Side-chain edits in a minibinder against a sugar epimerase

A phenylalanine on a strand near the N terminus of dTDP-4-dehydrorhamnose 3,5-epimerase, from Pseudomonadota, sat among several prolines at the site covered by a 75-residue minibinder. All structures and outcomes here were computed, and none was confirmed by experiment.

Target sequence: MDALTPPFLTPLRRIAHPLGDIQHGIKAVDEGYAGFGEAYFTRVQPGAVKGWKRHSRMQLNLMVPCGAVRFYVRDDSGANKFSFLLGDEPGAVQGTQYARLTVPPGWWVAFEGVGQQLNQVLNVASIAHDPQEATNVDLSTFPLEAQA

Starting binder: MLYFSSLEALRRFVRRFEPVLARQGRFLIPLAGRDGYAAYRTMSLDSPETRFYPRTAGFSDEEIERELRRARRQR

The two are predicted to dock like this:
């Protein structure tokens, strides 16, 4: 089996404004965009963890427009394990980045609410929901581990 | 951008994934600075985005240009 295409972050621009910042998301020409199937928001309570889920065809483009969320991304064997801390206010939770996380097909994903209030995730997915290409396993299946 | 806890981890990642990305028309640019280890991908060594991403991560222009010069020499 060939090596998977690795996940990556794309730093996103914020344009300051006294009435509220503009937070850039994704453009059709951007690295990581693989077509549009659906976009959805999901939420995660402080300290809660959702996952593990793996897509065989969907490419994820994940953003955290509000709050702070830590994503864990790994392959089947655990030879490659990554974590990404995304959020809308980098200074509010130390280590947070305003960025888009691109997860190509084949990776297991779990995510944890780190912000102490609303934590919201936007996914701009390359295909619409299709349960035939998505697999869910219990959180206990893999440890929540960061980068090697 | 991906971040690594050590030079060894960065080098292992580059070795494994550089061939994959190269077949897809991407450069994989490693960065090792005083404050950390990272790698990022780009389609072009000359685009503004190619410098924007590592600058946002806090790497100096000297560190960035050194690696871009290396990438140009190696195709």
């Amino acid at each position: 089996m060939d090596a998977l295409t690795p996940p990556f972050l794309t730093p996103l621009r914020r344009i300051a404004h006294p009435l509220g910042d503009i937070q850039h998301g994704i453009k059709a020409v951007d690295e990581g965009y693989a077509g549009f199937g659906e976009a959805y928001f999901t939420r995660v309570q402080p300290g809660a963890v959702k996952g593990w889920k793996r897509h065989s065809r969907m490419q994820l483009n994940l953003m955290v427009p509000c709050g702070a969320v830590r994503f864990y991304v790994r392959d089947d064997s655990g030879a490659n394990k990554f974590s990404f801390l995304l959020g809308d206010e980098p200074g509010a939770v130390q280590g947070t980045q305003y960025a888009r996380l691109t997860v190509p097909p084949g990776w297991w994903v779990a995510f944890e609410g780190v912000g102490q209030q609303l934590n919201q995730v936007l996914n701009v997915a390359s295909i619409a929901h299709d349960p035939q290409e998505a697999t869910n396993v219990d959180l206990s299946t893999f440890p929540l581990e960061a980068q090697a | 951008m991906l971040y690594f806890s050590s030079l060894e981890a960065l080098r292992r990642f580059v070795r494994r994934f550089e061939p994959v990305l190269a077949r897809q028309g991407r450069f994989l640019i490693p960065l090792a600075g005083r404050d950390g280890y990272a790698a990022y991908r780009t389609m072009s060594l000359d685009s503004p985005e190619t410098r924007f991403y590592p600058r946002t991560a806090g790497f100096s222009d000297e560190e960035i240009e050194r690696e871009l010069r290396r990438a140009r020499r190696q195709r």

The binder's first strand made a backbone hydrogen bond from Met1 to target Leu9. Its first helix lay along the target's N-terminal loop, its third strand reached the phenylalanine, target Phe8, and its second helix met target Thr10 and Pro11. Each mutant was made by editing the best binder so far, called the incumbent, and was compared with it.

Phe13→Tyr/Phe17→Tyr/Arg41→His was computed to be unfavorable. In the first helix, binder Phe13 had rested against target Pro6 and Phe82, and binder Phe17 against a patch including target Ala3, Pro6 and Trp107. Binder Arg41, in the third strand, had covered target Phe8 and formed a salt bridge with target Glu31. The mutant could not be placed reliably, so the cost of burying hydroxyls or losing the charge pair remained conjecture.

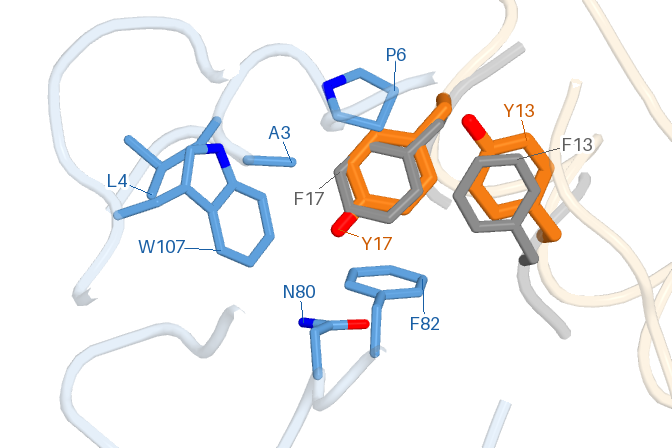
Phe17→Tyr and Phe13→Tyr, with old side chains in gray, new ones in orange, and target residues including Pro6, Phe82 and Trp107 in blue. Each close-up shows one of several predicted models, with close polar atoms joined by dashes; a bond that most other predictions lack is treated as absent in the text.

With Leu2→Ile/Val20→Pro/Arg26→Phe, predicted affinity decreased. Binder Leu2 had nestled among target Pro7, Phe8, Phe82 and Phe84, binder Val20 had touched target Ala3, and the binder's loop residue Arg26 had paired with target Glu31. No dependable complex emerged. Proline tends to disrupt helices and phenylalanine cannot form a salt bridge, but neither effect was isolated.

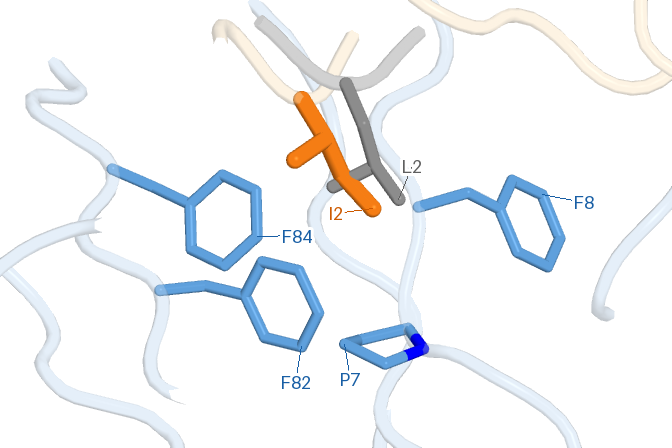
Leu2→Ile, overlaid on the earlier pose, with target Pro7, Phe8, Phe82 and Phe84.

Leu21→Phe gave a poorer predicted binder. The leucine, in the first helix, had leaned on target Pro6, whereas the mutant's placement was uncertain. Since both side chains are hydrophobic, the ring's size or shape was the likelier problem.

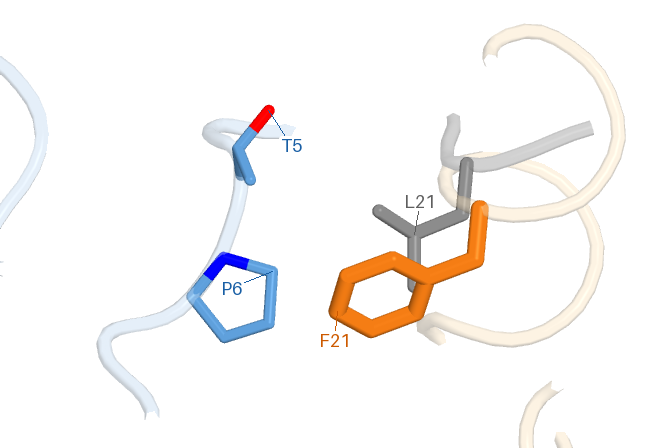
Leu21→Phe beside target Thr5 and Pro6.

Met43→Pro was predicted to be advantageous, and this mutant became the incumbent. Methionine in this binder loop had only grazed target Glu31. Proline settled against it, and binder Arg26 added close packing to its salt bridge with the same glutamate. The ring may have steadied the loop in a shape that brought the surfaces together.

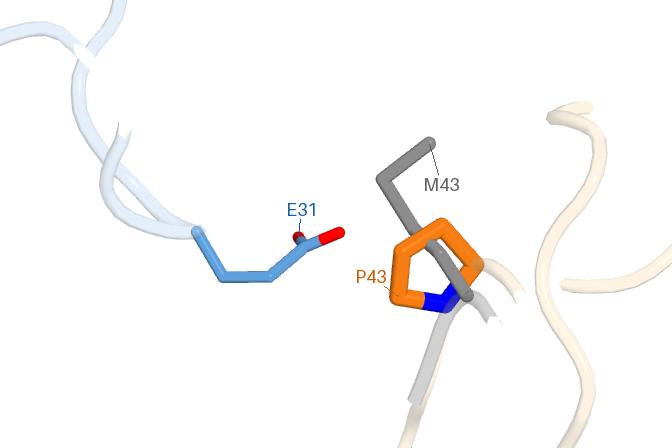
Met43→Pro beside target Glu31.

Predicted affinity was much lower for Phe13→Tyr/Gln24→His/Arg41→Trp. Binder Gln24, in the first helix, had hydrogen-bonded to target Thr5, and histidine presents its polar atoms in a different geometry. Tryptophan also removed a charge facing target Glu31, while tyrosine added a hydroxyl to the ring that had met target Phe82. Without a trustworthy structure, any of these could have been responsible.

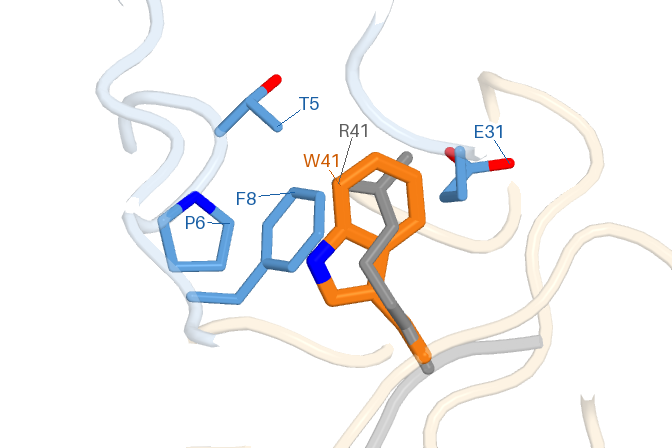
Arg41→Trp with target Thr5, Pro6, Phe8 and Glu31.

Arg26→Asn/Tyr53→Phe was predicted to be severely damaging. Binder Arg26 had lain against target Glu31 in a salt bridge, and binder Tyr53, in the second helix, had covered target Thr10 and Pro11. The new contacts were unresolved. Short, neutral asparagine could not replace the charge pair, though the missing tyrosine hydroxyl may also have mattered.

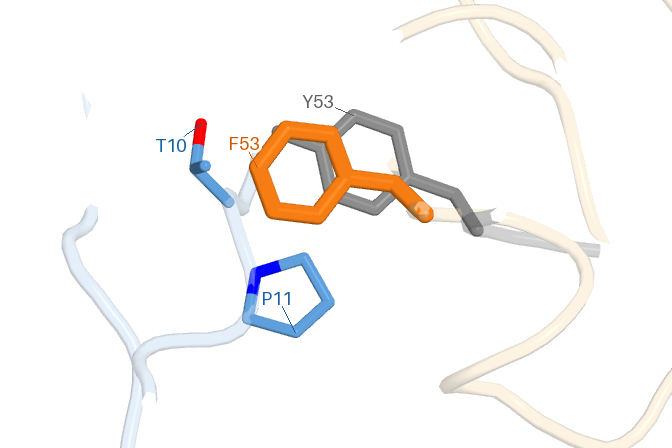
Tyr53→Phe with target Thr10 and Pro11.

Leu2→Met/Arg41→Phe/Pro43→Arg gave a better predicted binder, and all three edits were carried forward. In the incumbent, binder Leu2 had touched target Phe8 and Phe84; flexible methionine reached target Phe82 as well. Binder Phe41 lay against target Pro6 and Phe8 but gave up the salt bridge to target Glu31. Binder Arg43 scarcely reached that glutamate, and binder Arg26 lost its packing there. Added hydrophobic contact may have outweighed these losses, although no single edit could be credited.

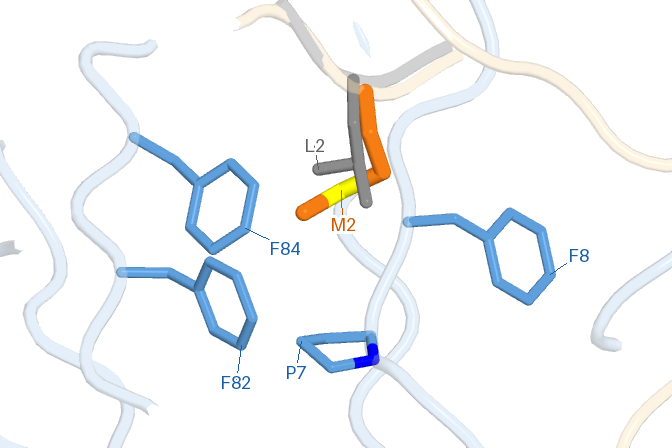
Leu2→Met among target Pro7, Phe8, Phe82 and Phe84.

Met2→Gln/Phe13→Leu was computed to be strongly unfavorable. Binder Met2 and Phe13 had both contacted target Phe82, within a largely nonpolar surface. Glutamine resembles methionine in length but is polar, and leucine offers less surface than phenylalanine. Either could have weakened the packing, but the mutant had no well-defined position in which to check this.

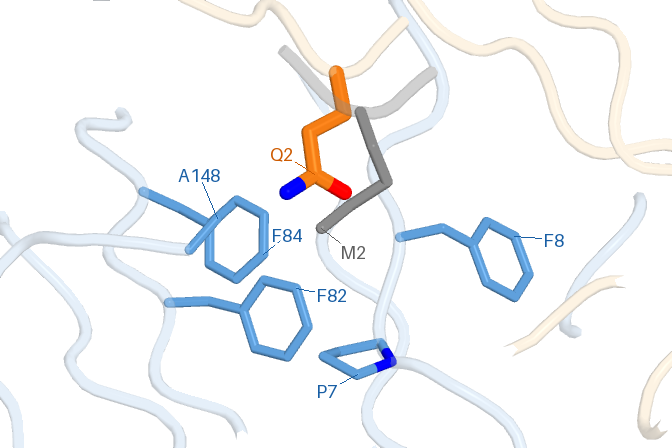
Met2→Gln with target Pro7, Phe8, Phe82, Phe84 and Ala148.

Glu18→Arg was predicted to be tolerated, with essentially no change, and the incumbent stayed. Neither side chain at this position in the first helix made a lasting contact with the target, which probably explained why even a charge reversal mattered so little.

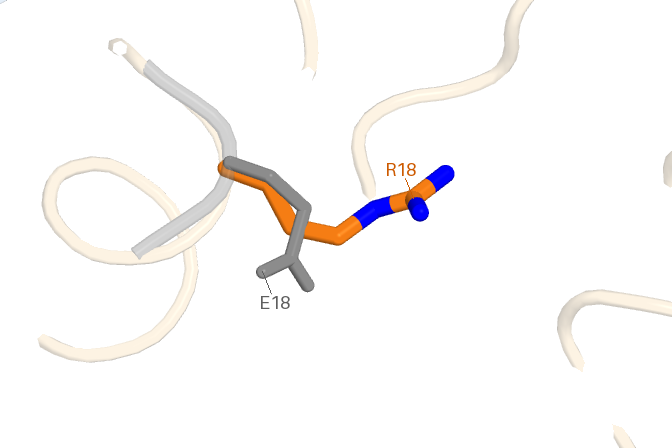
Glu18→Arg, with no target residue near enough to be drawn.

With Ser5→Asp/Phe41→Arg, predicted affinity increased greatly, and both edits entered the incumbent. In a binder loop, Ser5 had only brushed target Ala148, whereas aspartate sat against it. Binder Arg41 gave up the ring's contact with target Pro6, kept target Phe8 and restored the salt bridge to target Glu31. Arginine plausibly suited this spot because its long stem can lie on a ring while its tip meets an acid, but its share of the gain was not separated from the aspartate's.

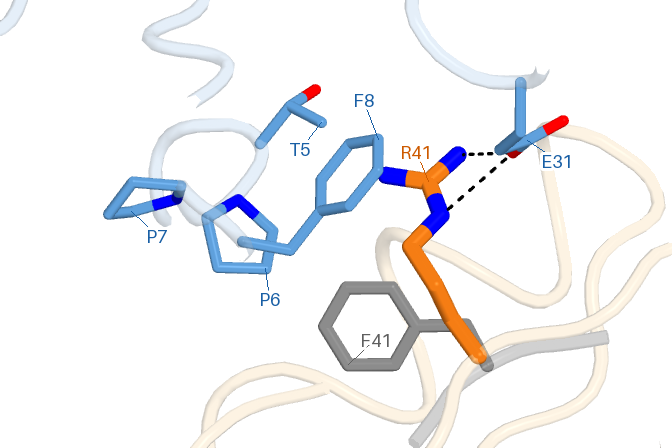
Phe41→Arg with target Thr5, Pro6, Pro7, Phe8 and Glu31.

Phe4→Val/Gln24→Gly/Arg43→Met produced a far poorer predicted binder. Binder Phe4, in the first strand, had made only glancing contact with target Ala148. Binder Gln24, however, had bonded to target Thr5, and binder Arg43 by now formed a salt bridge with target Glu31. The mutant's arrangement was unclear, but neither glycine nor methionine could supply those side-chain interactions, and glycine may also have loosened the helix.

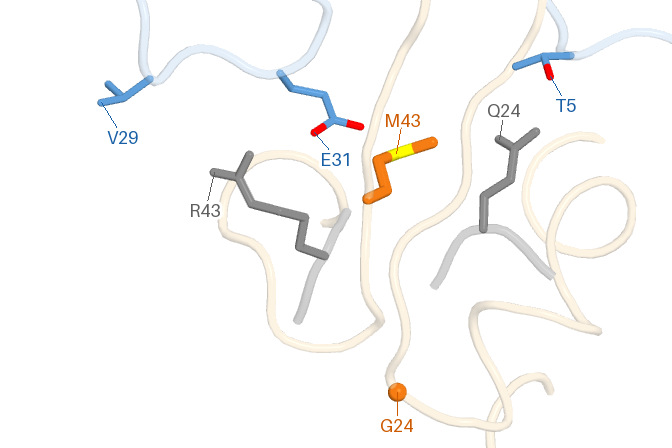
Arg43→Met and Gln24→Gly, overlaid on the earlier pose, with target Thr5, Val29 and Glu31.

For Thr56→Val, predicted affinity was lower. The threonine, in the second helix, had just skimmed target Pro11, and valine, similar in size but lacking the hydroxyl, made no persistent contact. So small a difference in contacts did not explain the result.

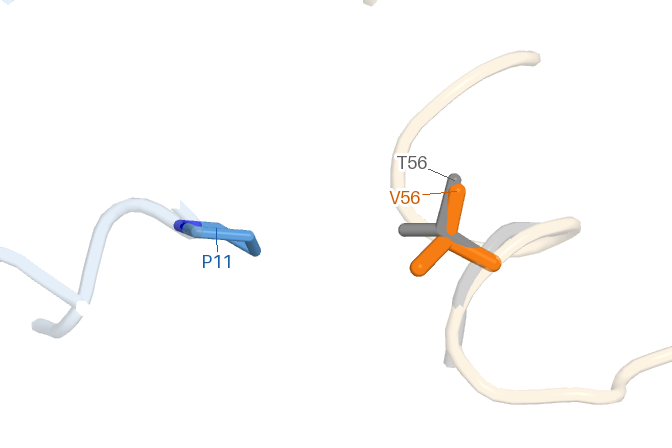
Thr56→Val near target Pro11.

Asp5→Ser/Arg34→Lys/Arg41→His was computed to be highly unfavorable. Binder Ser5 retained little contact with target Ala148, and binder His41 stayed on target Phe8 without bridging to target Glu31. Binder loop position 34 had no stable contact before or after, and a new contact between binder Tyr3 and target Gln97 did not compensate. This pointed again to binder Asp5, Arg41 or both.

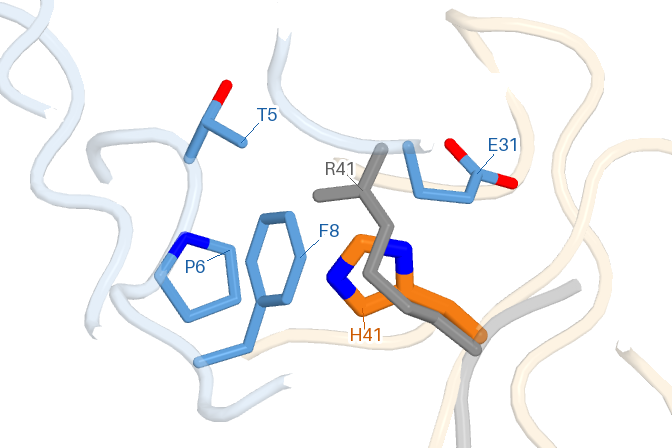
Arg41→His with target Thr5, Pro6, Phe8 and Glu31.

Predicted affinity decreased sharply with Val20→Glu/Gln24→Arg. These neighbors on the first helix had met target Ala3 and Thr5 respectively, and the mutant yielded no credible complex. A charge facing alanine's methyl group may have been costly, and arginine may have been too long to reproduce glutamine's hydrogen bond.

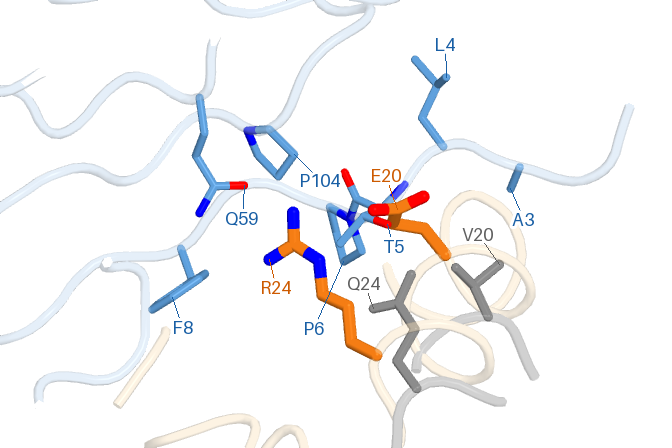
Val20→Glu and Gln24→Arg, overlaid on the earlier pose, with target residues including Ala3, Thr5, Pro6 and Phe8.

Arg23→Met/Arg43→Tyr/Thr56→Gly was predicted to be damaging. Binder Arg23, in the first helix, had formed a salt bridge with target Asp2, whereas methionine found no regular partner. Binder Tyr43 still touched target Glu31, but without the charge pair. Binder Gly56 lost the faint contact with target Pro11, and binder Val20 came away from target Ala3. The missing salt bridges offered a reasonable, though unisolated, explanation.

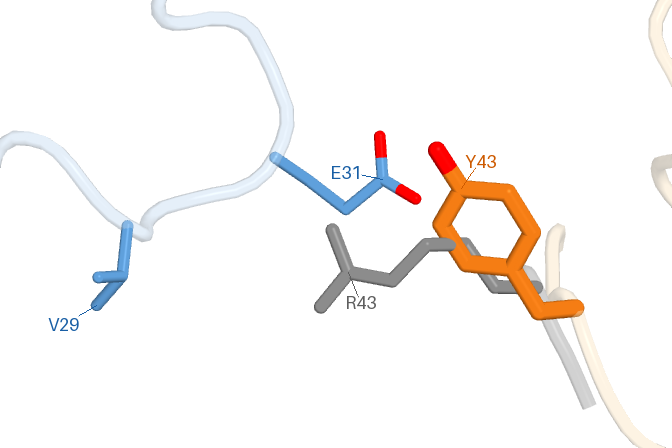
Arg43→Tyr with target Val29 and Glu31.

Met2→Tyr/Tyr3→Gln/Val20→Ile was a much poorer predicted binder. Binder Tyr2 lay along target Pro6, Pro7 and Phe8 and hydrogen-bonded to the backbone of that Pro7, but left target Phe82 and Phe84. Binder Gln3 traded tyrosine's packing on target Leu9 for a light touch on target Gln97. Binder Ile20 kept target Ala3, while binder Phe17 lost target Trp107. The new hydrogen bond apparently did not repay the lost hydrophobic contacts.

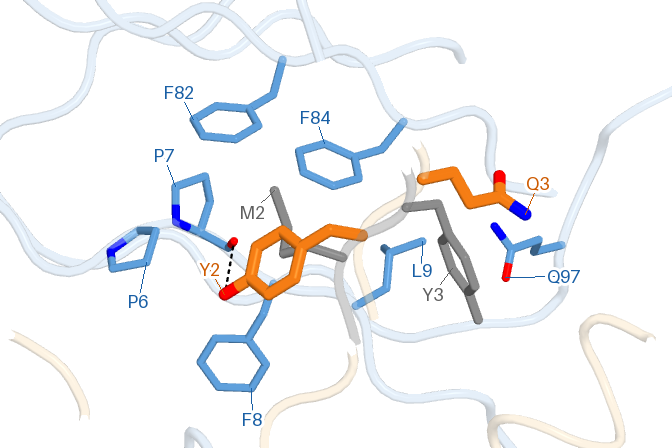
Met2→Tyr and Tyr3→Gln with target residues including Pro7, Phe8, Leu9, Phe82, Phe84 and Gln97.

Gln24→Leu was predicted to be very damaging. Leucine is of comparable size and suits a helix, but lacks the amide that had bonded to target Thr5. Although the mutant could not be positioned with confidence, this edit stood alone, making it the clearest suggestion that the hydrogen bond mattered.

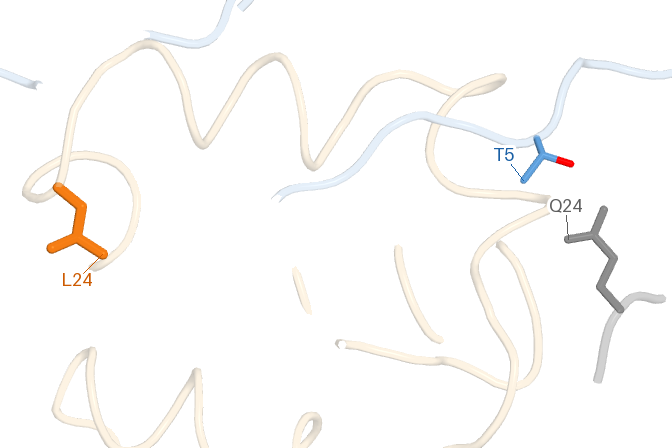
Gln24→Leu, overlaid on the earlier pose, beside target Thr5.

With Arg12→Tyr/Val20→Leu, predicted affinity was far lower. In the first helix, binder Arg12 had made no consistent target contact, while binder Val20 had rested on target Ala3. The larger leucine might have crowded that spot, but the mutant's geometry was uncertain and an effect of the tyrosine could not be excluded.

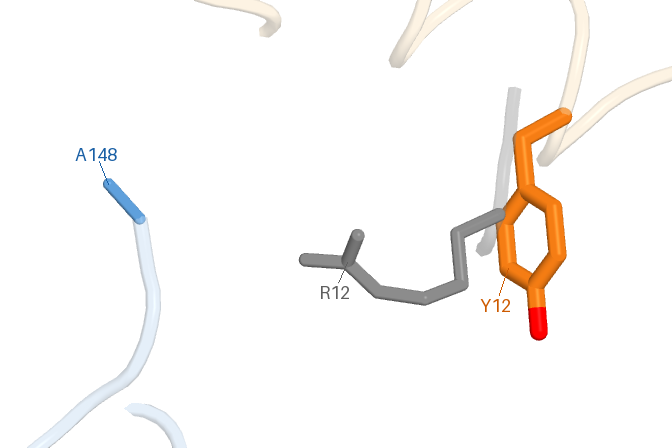
Arg12→Tyr, overlaid on the earlier pose, with target Ala148.

Phe17→His was computed to be strongly unfavorable. The phenyl ring had fitted among target Ala3, Pro6, Asn80 and Trp107, and no reliable arrangement was found with histidine. A more polar ring probably matched this mostly hydrophobic patch less well, consistent with the earlier mutant that included tyrosine here.

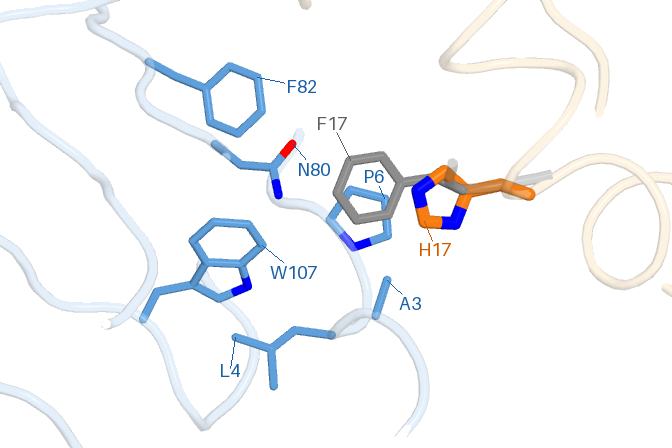
Phe17→His, overlaid on the earlier pose, with target residues including Ala3, Pro6, Asn80 and Trp107.

The best design overall was the incumbent established by Ser5→Asp/Phe41→Arg, a far better predicted binder than the start, with a confidently modelled interface. Its net edits were Leu2→Met/Ser5→Asp/Met43→Arg, since binder position 41 had returned to arginine and Pro43 had been superseded.

Final binder: MMYFDSLEALRRFVRRFEPVLARQGRFLIPLAGRDGYAAYRTRSLDSPETRFYPRTAGFSDEEIERELRRARRQR

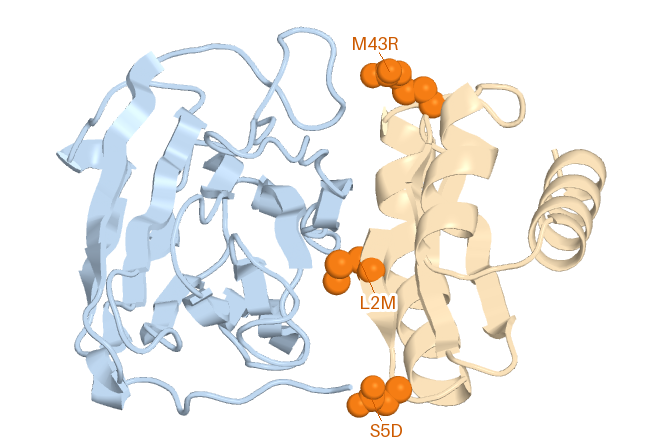
The whole final complex, with the target in pale blue, the binder in pale orange, and side chains that differ from the start as orange spheres.

Against this target, the predictions favored a hydrophobic center with polar partners around it. Beside the backbone bond to target Leu9, they favored a flexible nonpolar residue such as methionine at binder position 2, reaching target Phe8, Phe82 and Phe84. The binder's first helix did best with Phe13, Phe17 and Leu21 around target Pro6, a compact Val20 against target Ala3, and Gln24 bonded to target Thr5. Single edits supported binder Phe17, Leu21 and Gln24, as well as the peripheral Thr56; the other preferences rested on combined edits.

Around that center, the favored design set binder Arg26, Arg41 and Arg43 against target Glu31, binder Arg23 against target Asp2, binder Asp5 against target Ala148, and binder Tyr53 over target Thr10 and Pro11. Charge was not the only option, since proline also outperformed methionine at binder position 43. The predictions argued against adding polarity or bulk to the hydrophobic center, removing the amide facing target Thr5, and surrendering salt bridges without gaining packing in return.